The starting design is a 70-residue minibinder modelled against the flagellar secretion chaperone FliS from Glutamicibacter. All structures and outcomes here are computational predictions, presumably reasonable but not measured.

Target sequence: MNTAQKLAQLNREAILSASPATLLTMLYDRLLVDLNRARQAQQNGDWQEASENLVHAQAIITELDASLIDGQWDGSQGLRSLYAFLAQLLIDANIKRDAQQVAQAINLLEPLRTAWHEAAAAPAGSTERTIGEHLG

Starting design: MSEEEKRKERIRKLKKYKAAALDFKKGYLKYAEDLKESGEISPEEAEALKEKMRRDHEKLVKGLENVLLN

Modelled complex:
């Protein structure tokens, strides 16, 4: 199995075994990578690279929106509305070549990302704390 | 569109997206409660998630204000 096949298999296995919170954190982390690359590209005047990263970021927002199932989670309508706001902000940032609007999108995404990372980490953090506190 | 009309529109959008952020917070708080009720996390872990979400909600609201009012 070559390196590309190993990476594809590992990604599929992580997705299939991941909790809902873990899956969301993987998507948010990739989204922030794209946005940071786009912001840096815009600051350097690399408009094609910026657009490629912003288009990929918009595809991730579409995936996040598609992962919402109405009625299964009470906050889904609010989150879907926030995703629509972010998608429009990124479209505007690409058209206007505005790195500040990309930075604003990053700032809006960070509390969402933090919330899902905290949810994904909670069981592991509890186990480590309990072991350290009781038995020394 | 006049500057007054542009300002009123930004305030209307802010109200809309603050309501969306509140809806997300409420859903996340219920999600943390559901994890506790299913036994996936402890009561202490659920309360920690809820407190952190309340703080993250404040950051989200301030971010929306910054985009739409400034």

Two binder helices lie against a mostly helical site. On helix 1, Y17 rests on target F85, A20 meets target G78 and L82, and F24 sits among target W73, L79, L112 and W116. Binder D23 and Y28 hydrogen-bond to the backbones of target G78 and A115, respectively. Helix 2 runs from target E118 past P111 and L108 to F85. Each step mutates the incumbent, the best design so far.

## Step 1: N66M

N66M ranks lower than the starting design. Binder N66, on helix 2, only grazes target Q104, and with methionine the complex cannot be placed reliably. So marginal a contact does not explain the decline.

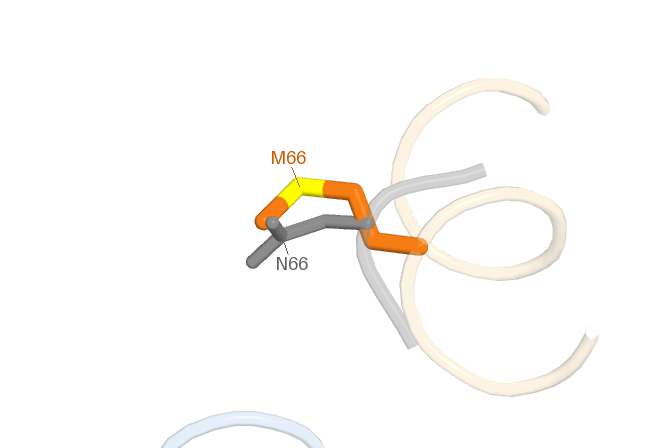
N66M, with no target residue near enough to draw; close-ups show the old side chain in gray, the new in orange and target residues in blue. Only one of the repeated predictions is pictured each time, with dashes for its possible hydrogen bonds; the description keeps to bonds found in a majority of the models.

## Step 2: E40K and N66Q

The calculation disfavors E40K with N66Q. Binder E40, in the loop, brushes target P123, and N66 brushes target Q104. One mutation reverses a charge and the other lengthens an amide, but the variant's placement is uncertain and neither can be singled out.

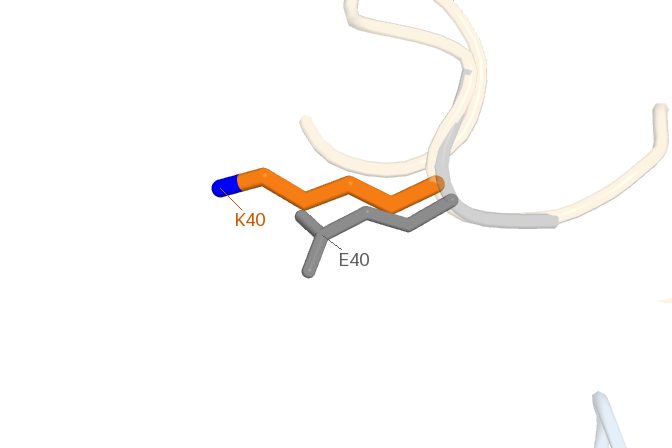
E40K, overlaid on the earlier pose, with no target residue near enough to draw.

## Step 3: G63A

G63A is predicted to bind far more tightly. Binder G63, on helix 2, scarcely reaches target L108, whereas alanine sits against both N107 and L108. The added methyl probably fills a small gap, and alanine also supports a helix better than glycine. This variant becomes the incumbent.

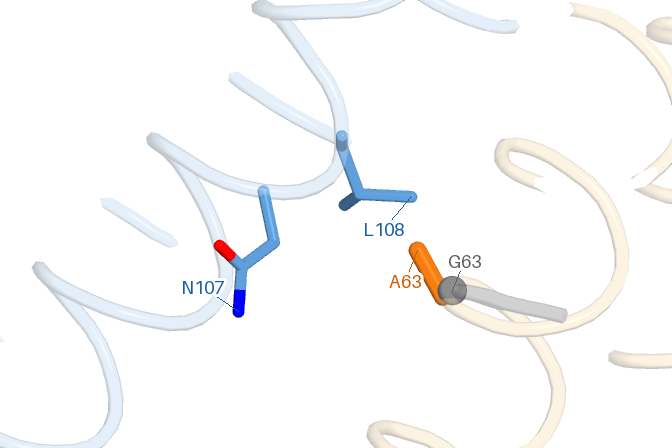
G63A beside target N107 and L108.

## Step 4: Y17W and Y28I

Together, Y17W and Y28I underperform badly in silico. On helix 1, Y17 covers target F85, while Y28 contacts target A115, W116 and A119. The variant has no dependable docking geometry. Tryptophan may be too bulky, or branched isoleucine may fit poorly where the tyrosine lay; the pair does not distinguish these possibilities.

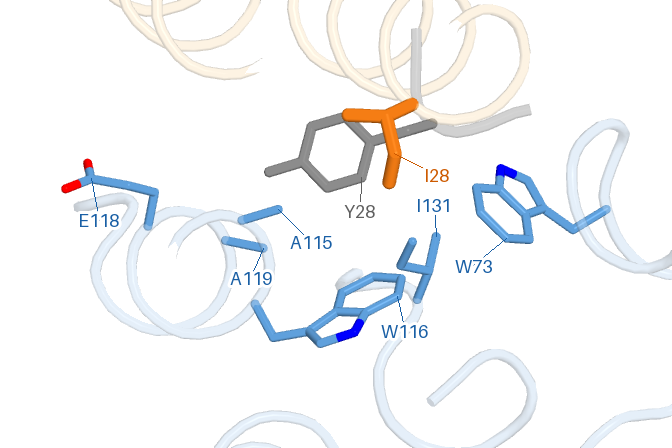
Y28I with target W73, A115, W116 and A119 among the residues drawn.

## Step 5: K52E

K52E ranks far lower. Binder K52, on helix 2, lies against target E118, and with glutamate the model no longer settles on a complex. Repulsion between the neighboring carboxylates is a likely cause.

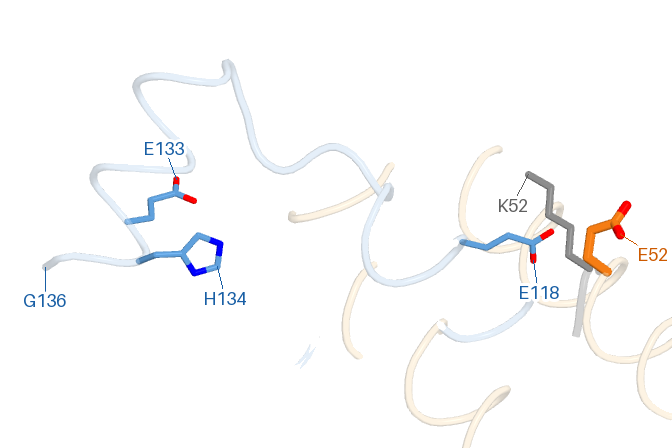
K52E near target E118, E133 and H134.

## Step 6: Y31W

Y31W is predicted to bind more weakly. The tyrosine on helix 1 leans on target W116, but tryptophan contacts target A119 instead, and binder I41 loses its contact with target A122. The larger ring seems to shift the local fit unfavorably.

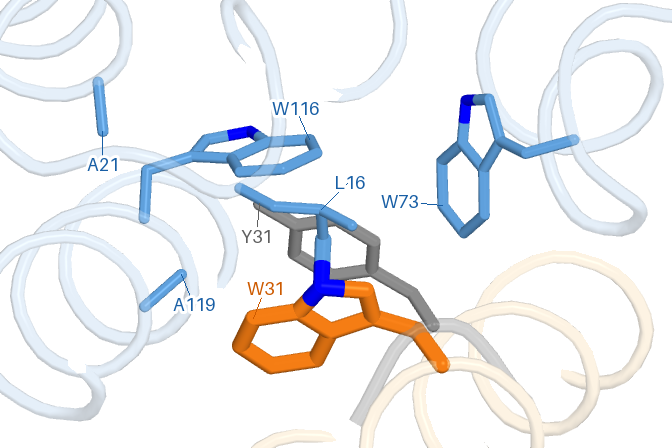
Y31W with target W73, W116 and A119 among the residues drawn.

## Step 7: A20V

The calculation strongly disfavors A20V. Binder A20, on helix 1, nestles against target G78 and L82, and the valine variant cannot be docked with confidence. Glycine lets a neighboring helix approach closely, which probably leaves no room for valine's extra methyl groups.

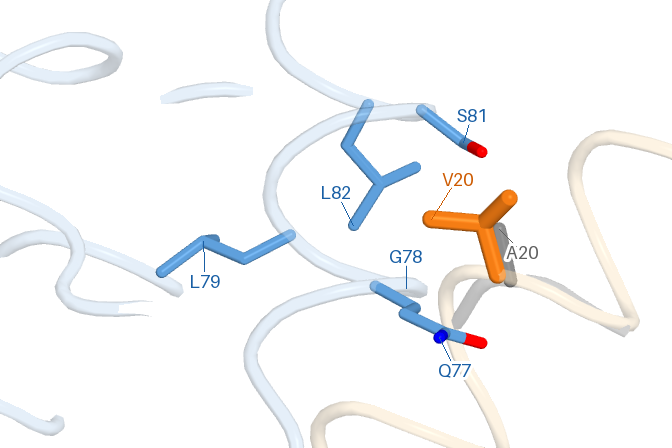
A20V, overlaid on the earlier pose, near target G78, L79 and L82.

## Step 8: D23N

D23N falls far below the incumbent in the ranking. Binder D23, on helix 1, rests on target G78 and hydrogen-bonds to its backbone; with asparagine the binding mode is uncertain. Asparagine is similar in size but neutral, and so may be a poorer partner for the backbone.

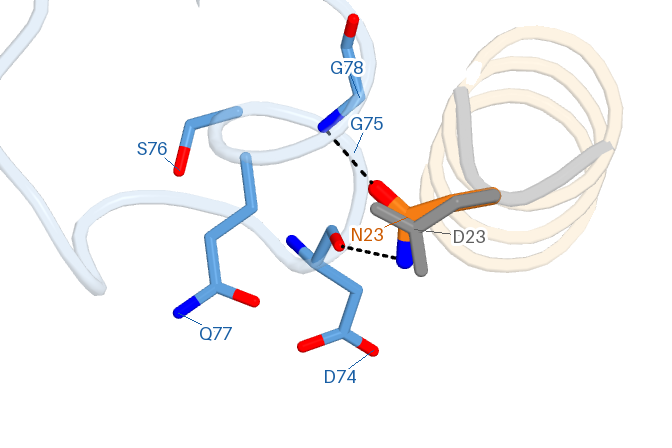
D23N beside the target stretch from D74 to G78.

## Step 9: Y28M

Y28M outperforms the incumbent in silico and replaces it. Methionine keeps the contacts with target A115 and W116 and adds W73, while giving up A119 and the hydrogen bond to the A115 backbone. Binder Y31 and M53 now reach target A119, and F24 reaches target A115. The salt bridge from binder K30 to target D74 is lost, as is the contact of binder D56 with target P111. A flexible, unbranched side chain apparently lets this nonpolar patch settle well enough to outweigh those losses.

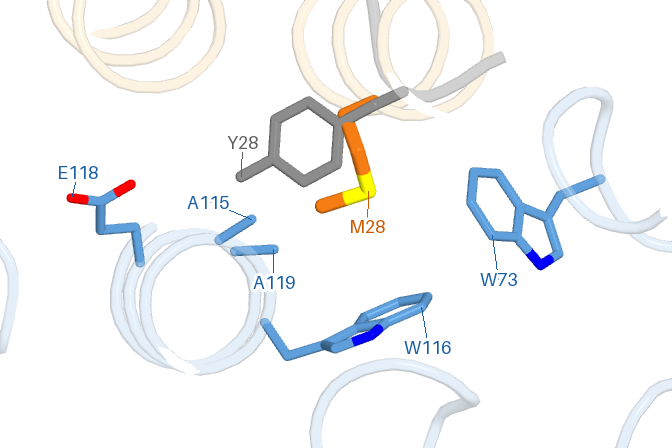
Y28M among target W73, A115, W116 and A119.

## Step 10: D23E and I41A

With D23E and I41A, predicted binding is much weaker. In the current incumbent, D23 only skims target D74, G75 and G78, and glutamate does the same. Binder I41, in the loop, lightly touches target A122 and P123, whereas alanine keeps no consistent contact. These small differences do not account for so large a drop, and either mutation could be responsible.

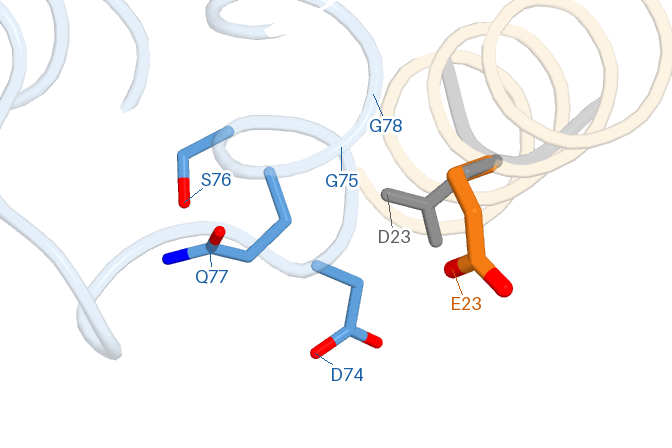
D23E beside the target stretch from D74 to G78.

## Step 11: A20I

A20I underperforms by a wide margin in silico. The close fit of binder A20 against target G78 and L82 gives way to an unreliable placement. Like valine, isoleucine is branched next to the backbone and probably crowds the target helix.

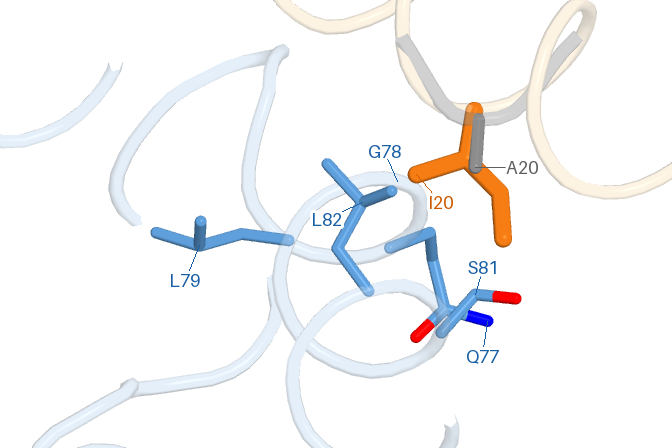
A20I, overlaid on the earlier pose, near target G78, L79 and L82.

## Step 12: Y17D

Y17D is heavily disfavored by the calculation. Binder Y17 now lies across target S81 and F85, and the aspartate variant finds no convincing position on the target. A short, charged side chain presumably cannot replace the aromatic surface that covers F85.

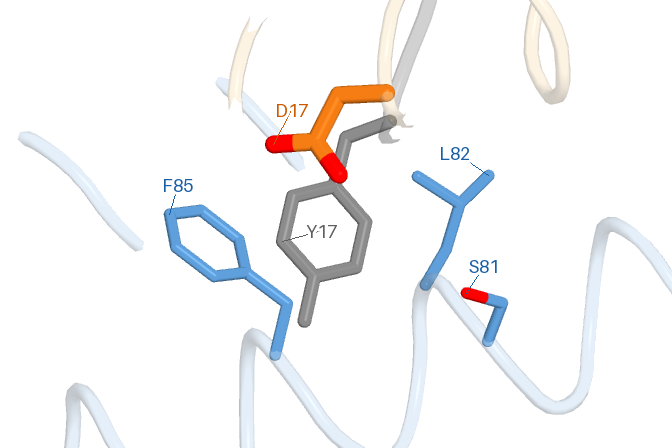
Y17D, overlaid on the earlier pose, near target S81, L82 and F85.

## Step 13: A20K

A20K also ranks far lower. Lysine replaces the alanine facing target G78 and L82, and the arrangement of the complex becomes doubtful. Branched nonpolar and long charged side chains have now both fared poorly here, which points to size as the shared problem.

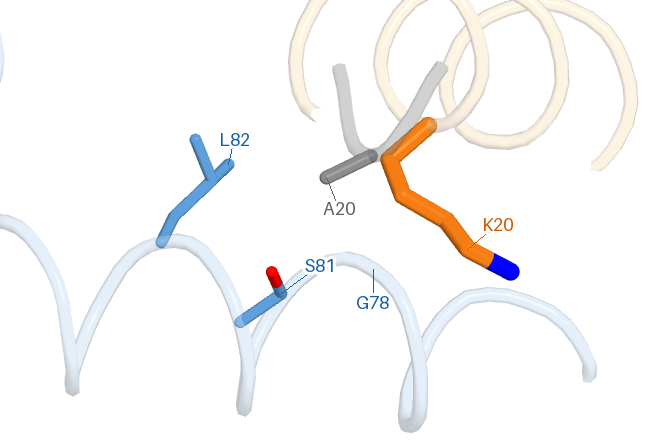
A20K, overlaid on the earlier pose, near target G78, S81 and L82.

## Step 14: D56Y and L60I

D56Y with L60I ranks about level with the incumbent. On helix 2, tyrosine keeps the contacts of D56 with target T114 and A115 and lies against E118, removing a close pairing of like charges. Isoleucine keeps target L108 and P111 and adds L112. Binder K52 gains a salt bridge to target E118, and binder V67 trades target L108 for L89. The added contacts bring no net predicted benefit, and neither mutation is kept.

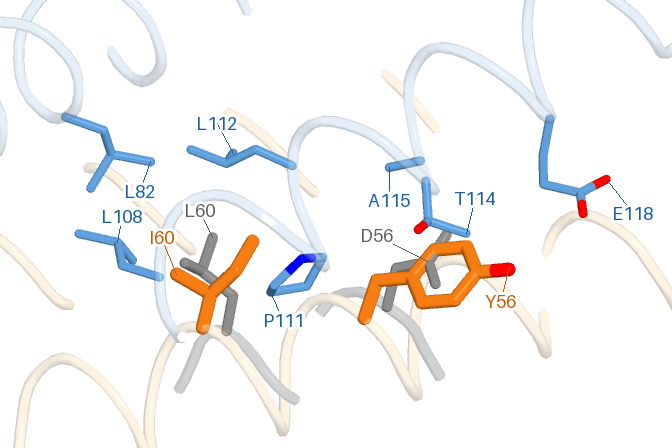
D56Y and L60I with target L108, P111, L112, T114, A115 and E118 among the residues drawn.

## Step 15: Y17W and K30L

The combination of Y17W and K30L is predicted to bind much more weakly. Binder Y17 covers target S81 and F85, while K30, also on helix 1, makes only glancing contact with target D74. No trustworthy binding mode emerges. Y17W is shared with step 4, so its bulk is the natural suspect, though it has not been tested alone.

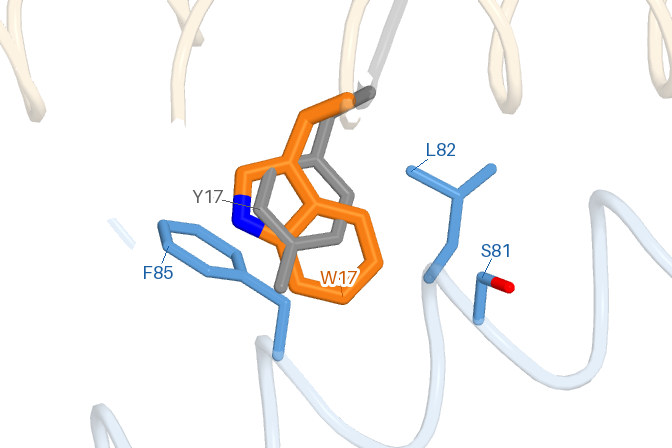
Y17W near target S81, L82 and F85.

## Step 16: L68E

L68E ranks lower. Binder L68, near the end of helix 2, sits against target F85, but glutamate holds no lasting contact with the target. A carboxylate is probably a poor substitute for leucine beside an aromatic ring.

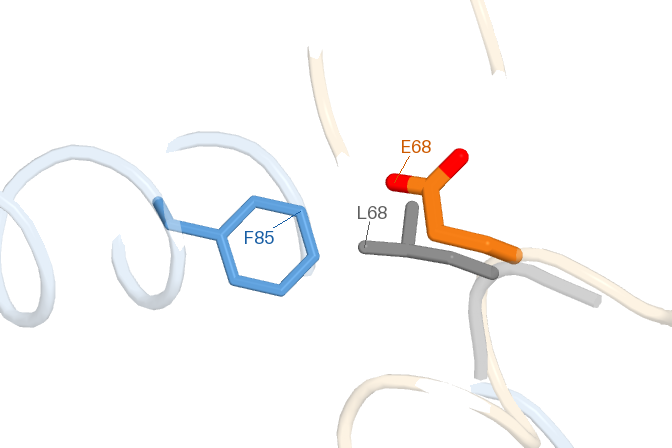
L68E near target F85.

## Step 17: I41E and K52S

I41E with K52S leaves predicted binding essentially unchanged, and the incumbent stays. Glutamate brushes target A122 and P123 as isoleucine does, while serine retains only a slight contact with target E118. Unless the effects cancel, lysine is dispensable at binder position 52, suggesting that K52E suffers mainly from the added negative charge.

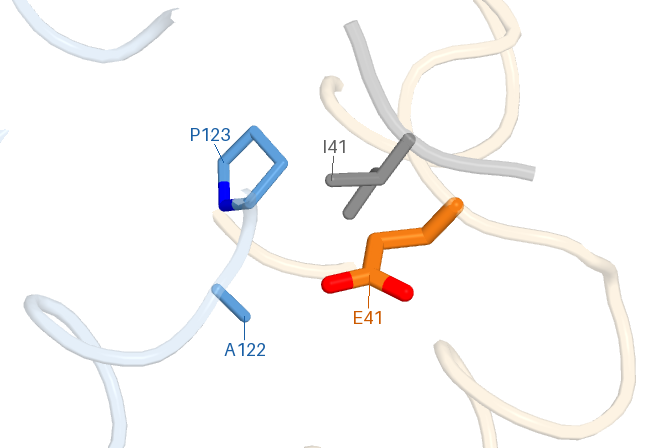
I41E near target A122 and P123.

## Step 18: K25F and K52G

The calculation favors K25F with K52G, and both are carried forward. Binder K25, on helix 1, has no consistent target contact, whereas phenylalanine lies against target A115. Glycine at position 52 hardly meets target E118. Binder D56 regains target P111, while F24 and D56 lose packing against target A115. The new nonpolar contact may help, as may the room freed beside E118, but the contributions cannot be separated.

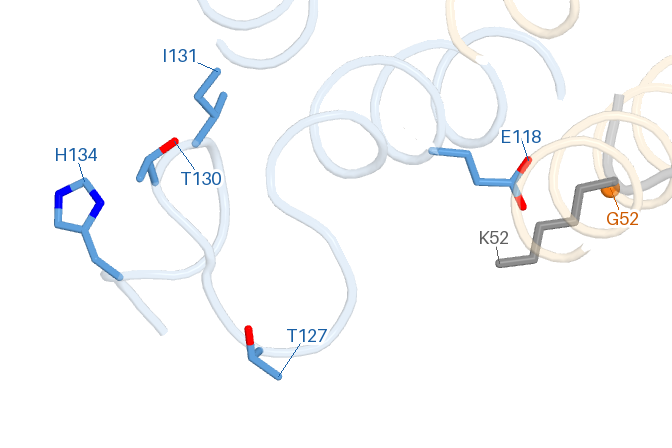
K52G near target E118, T127, T130, I131 and H134.

## The final design

The best design carries K25F, Y28M, K52G and G63A. It ranks far higher than the start, and its interface is predicted with confidence.

Final sequence: MSEEEKRKERIRKLKKYKAAALDFFKGMLKYAEDLKESGEISPEEAEALKEGMRRDHEKLVKALENVLLN

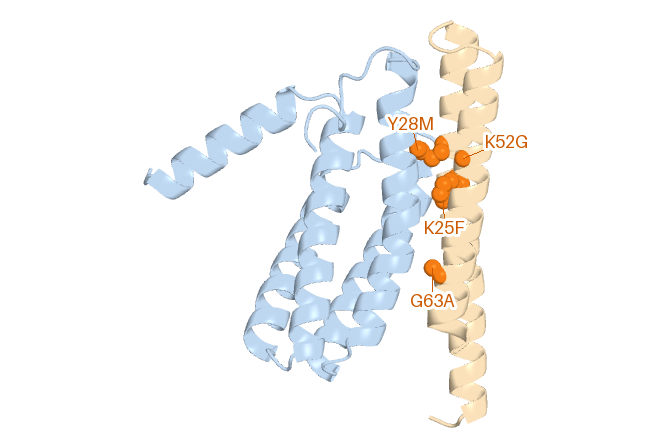
The final complex, with the target in pale blue, the binder in pale orange and side chains that differ from the start as orange spheres.

## What the target favors

The predictions favor closely fitted, largely nonpolar faces on both binder helices. Target F85 is covered by binder Y17, L64, V67 and L68; tyrosine is preferred at 17 and leucine at 68, with acidic replacements disfavored at both. Binder position 20, facing target G78 and L82, does best as alanine, and every larger residue tried ranks far lower. Position 23 favors aspartate, which hydrogen-bonds to the target G78 backbone in the final model. Alanine outperforms glycine at 63 in silico, against target N107 and L108.

Around target W73, A115 and W116, the calculation favors flexible methionine at binder position 28, next to F24, which is central to the modelled interface but never varied. Phenylalanine at 25 adds a contact with target A115, although its benefit is seen only together with K52G. Beside target E118, binder position 52 appears to accept small neutral residues but not glutamate. Tryptophan is best avoided at 31 and probably at 17, where the predictions give no reward for the larger ring.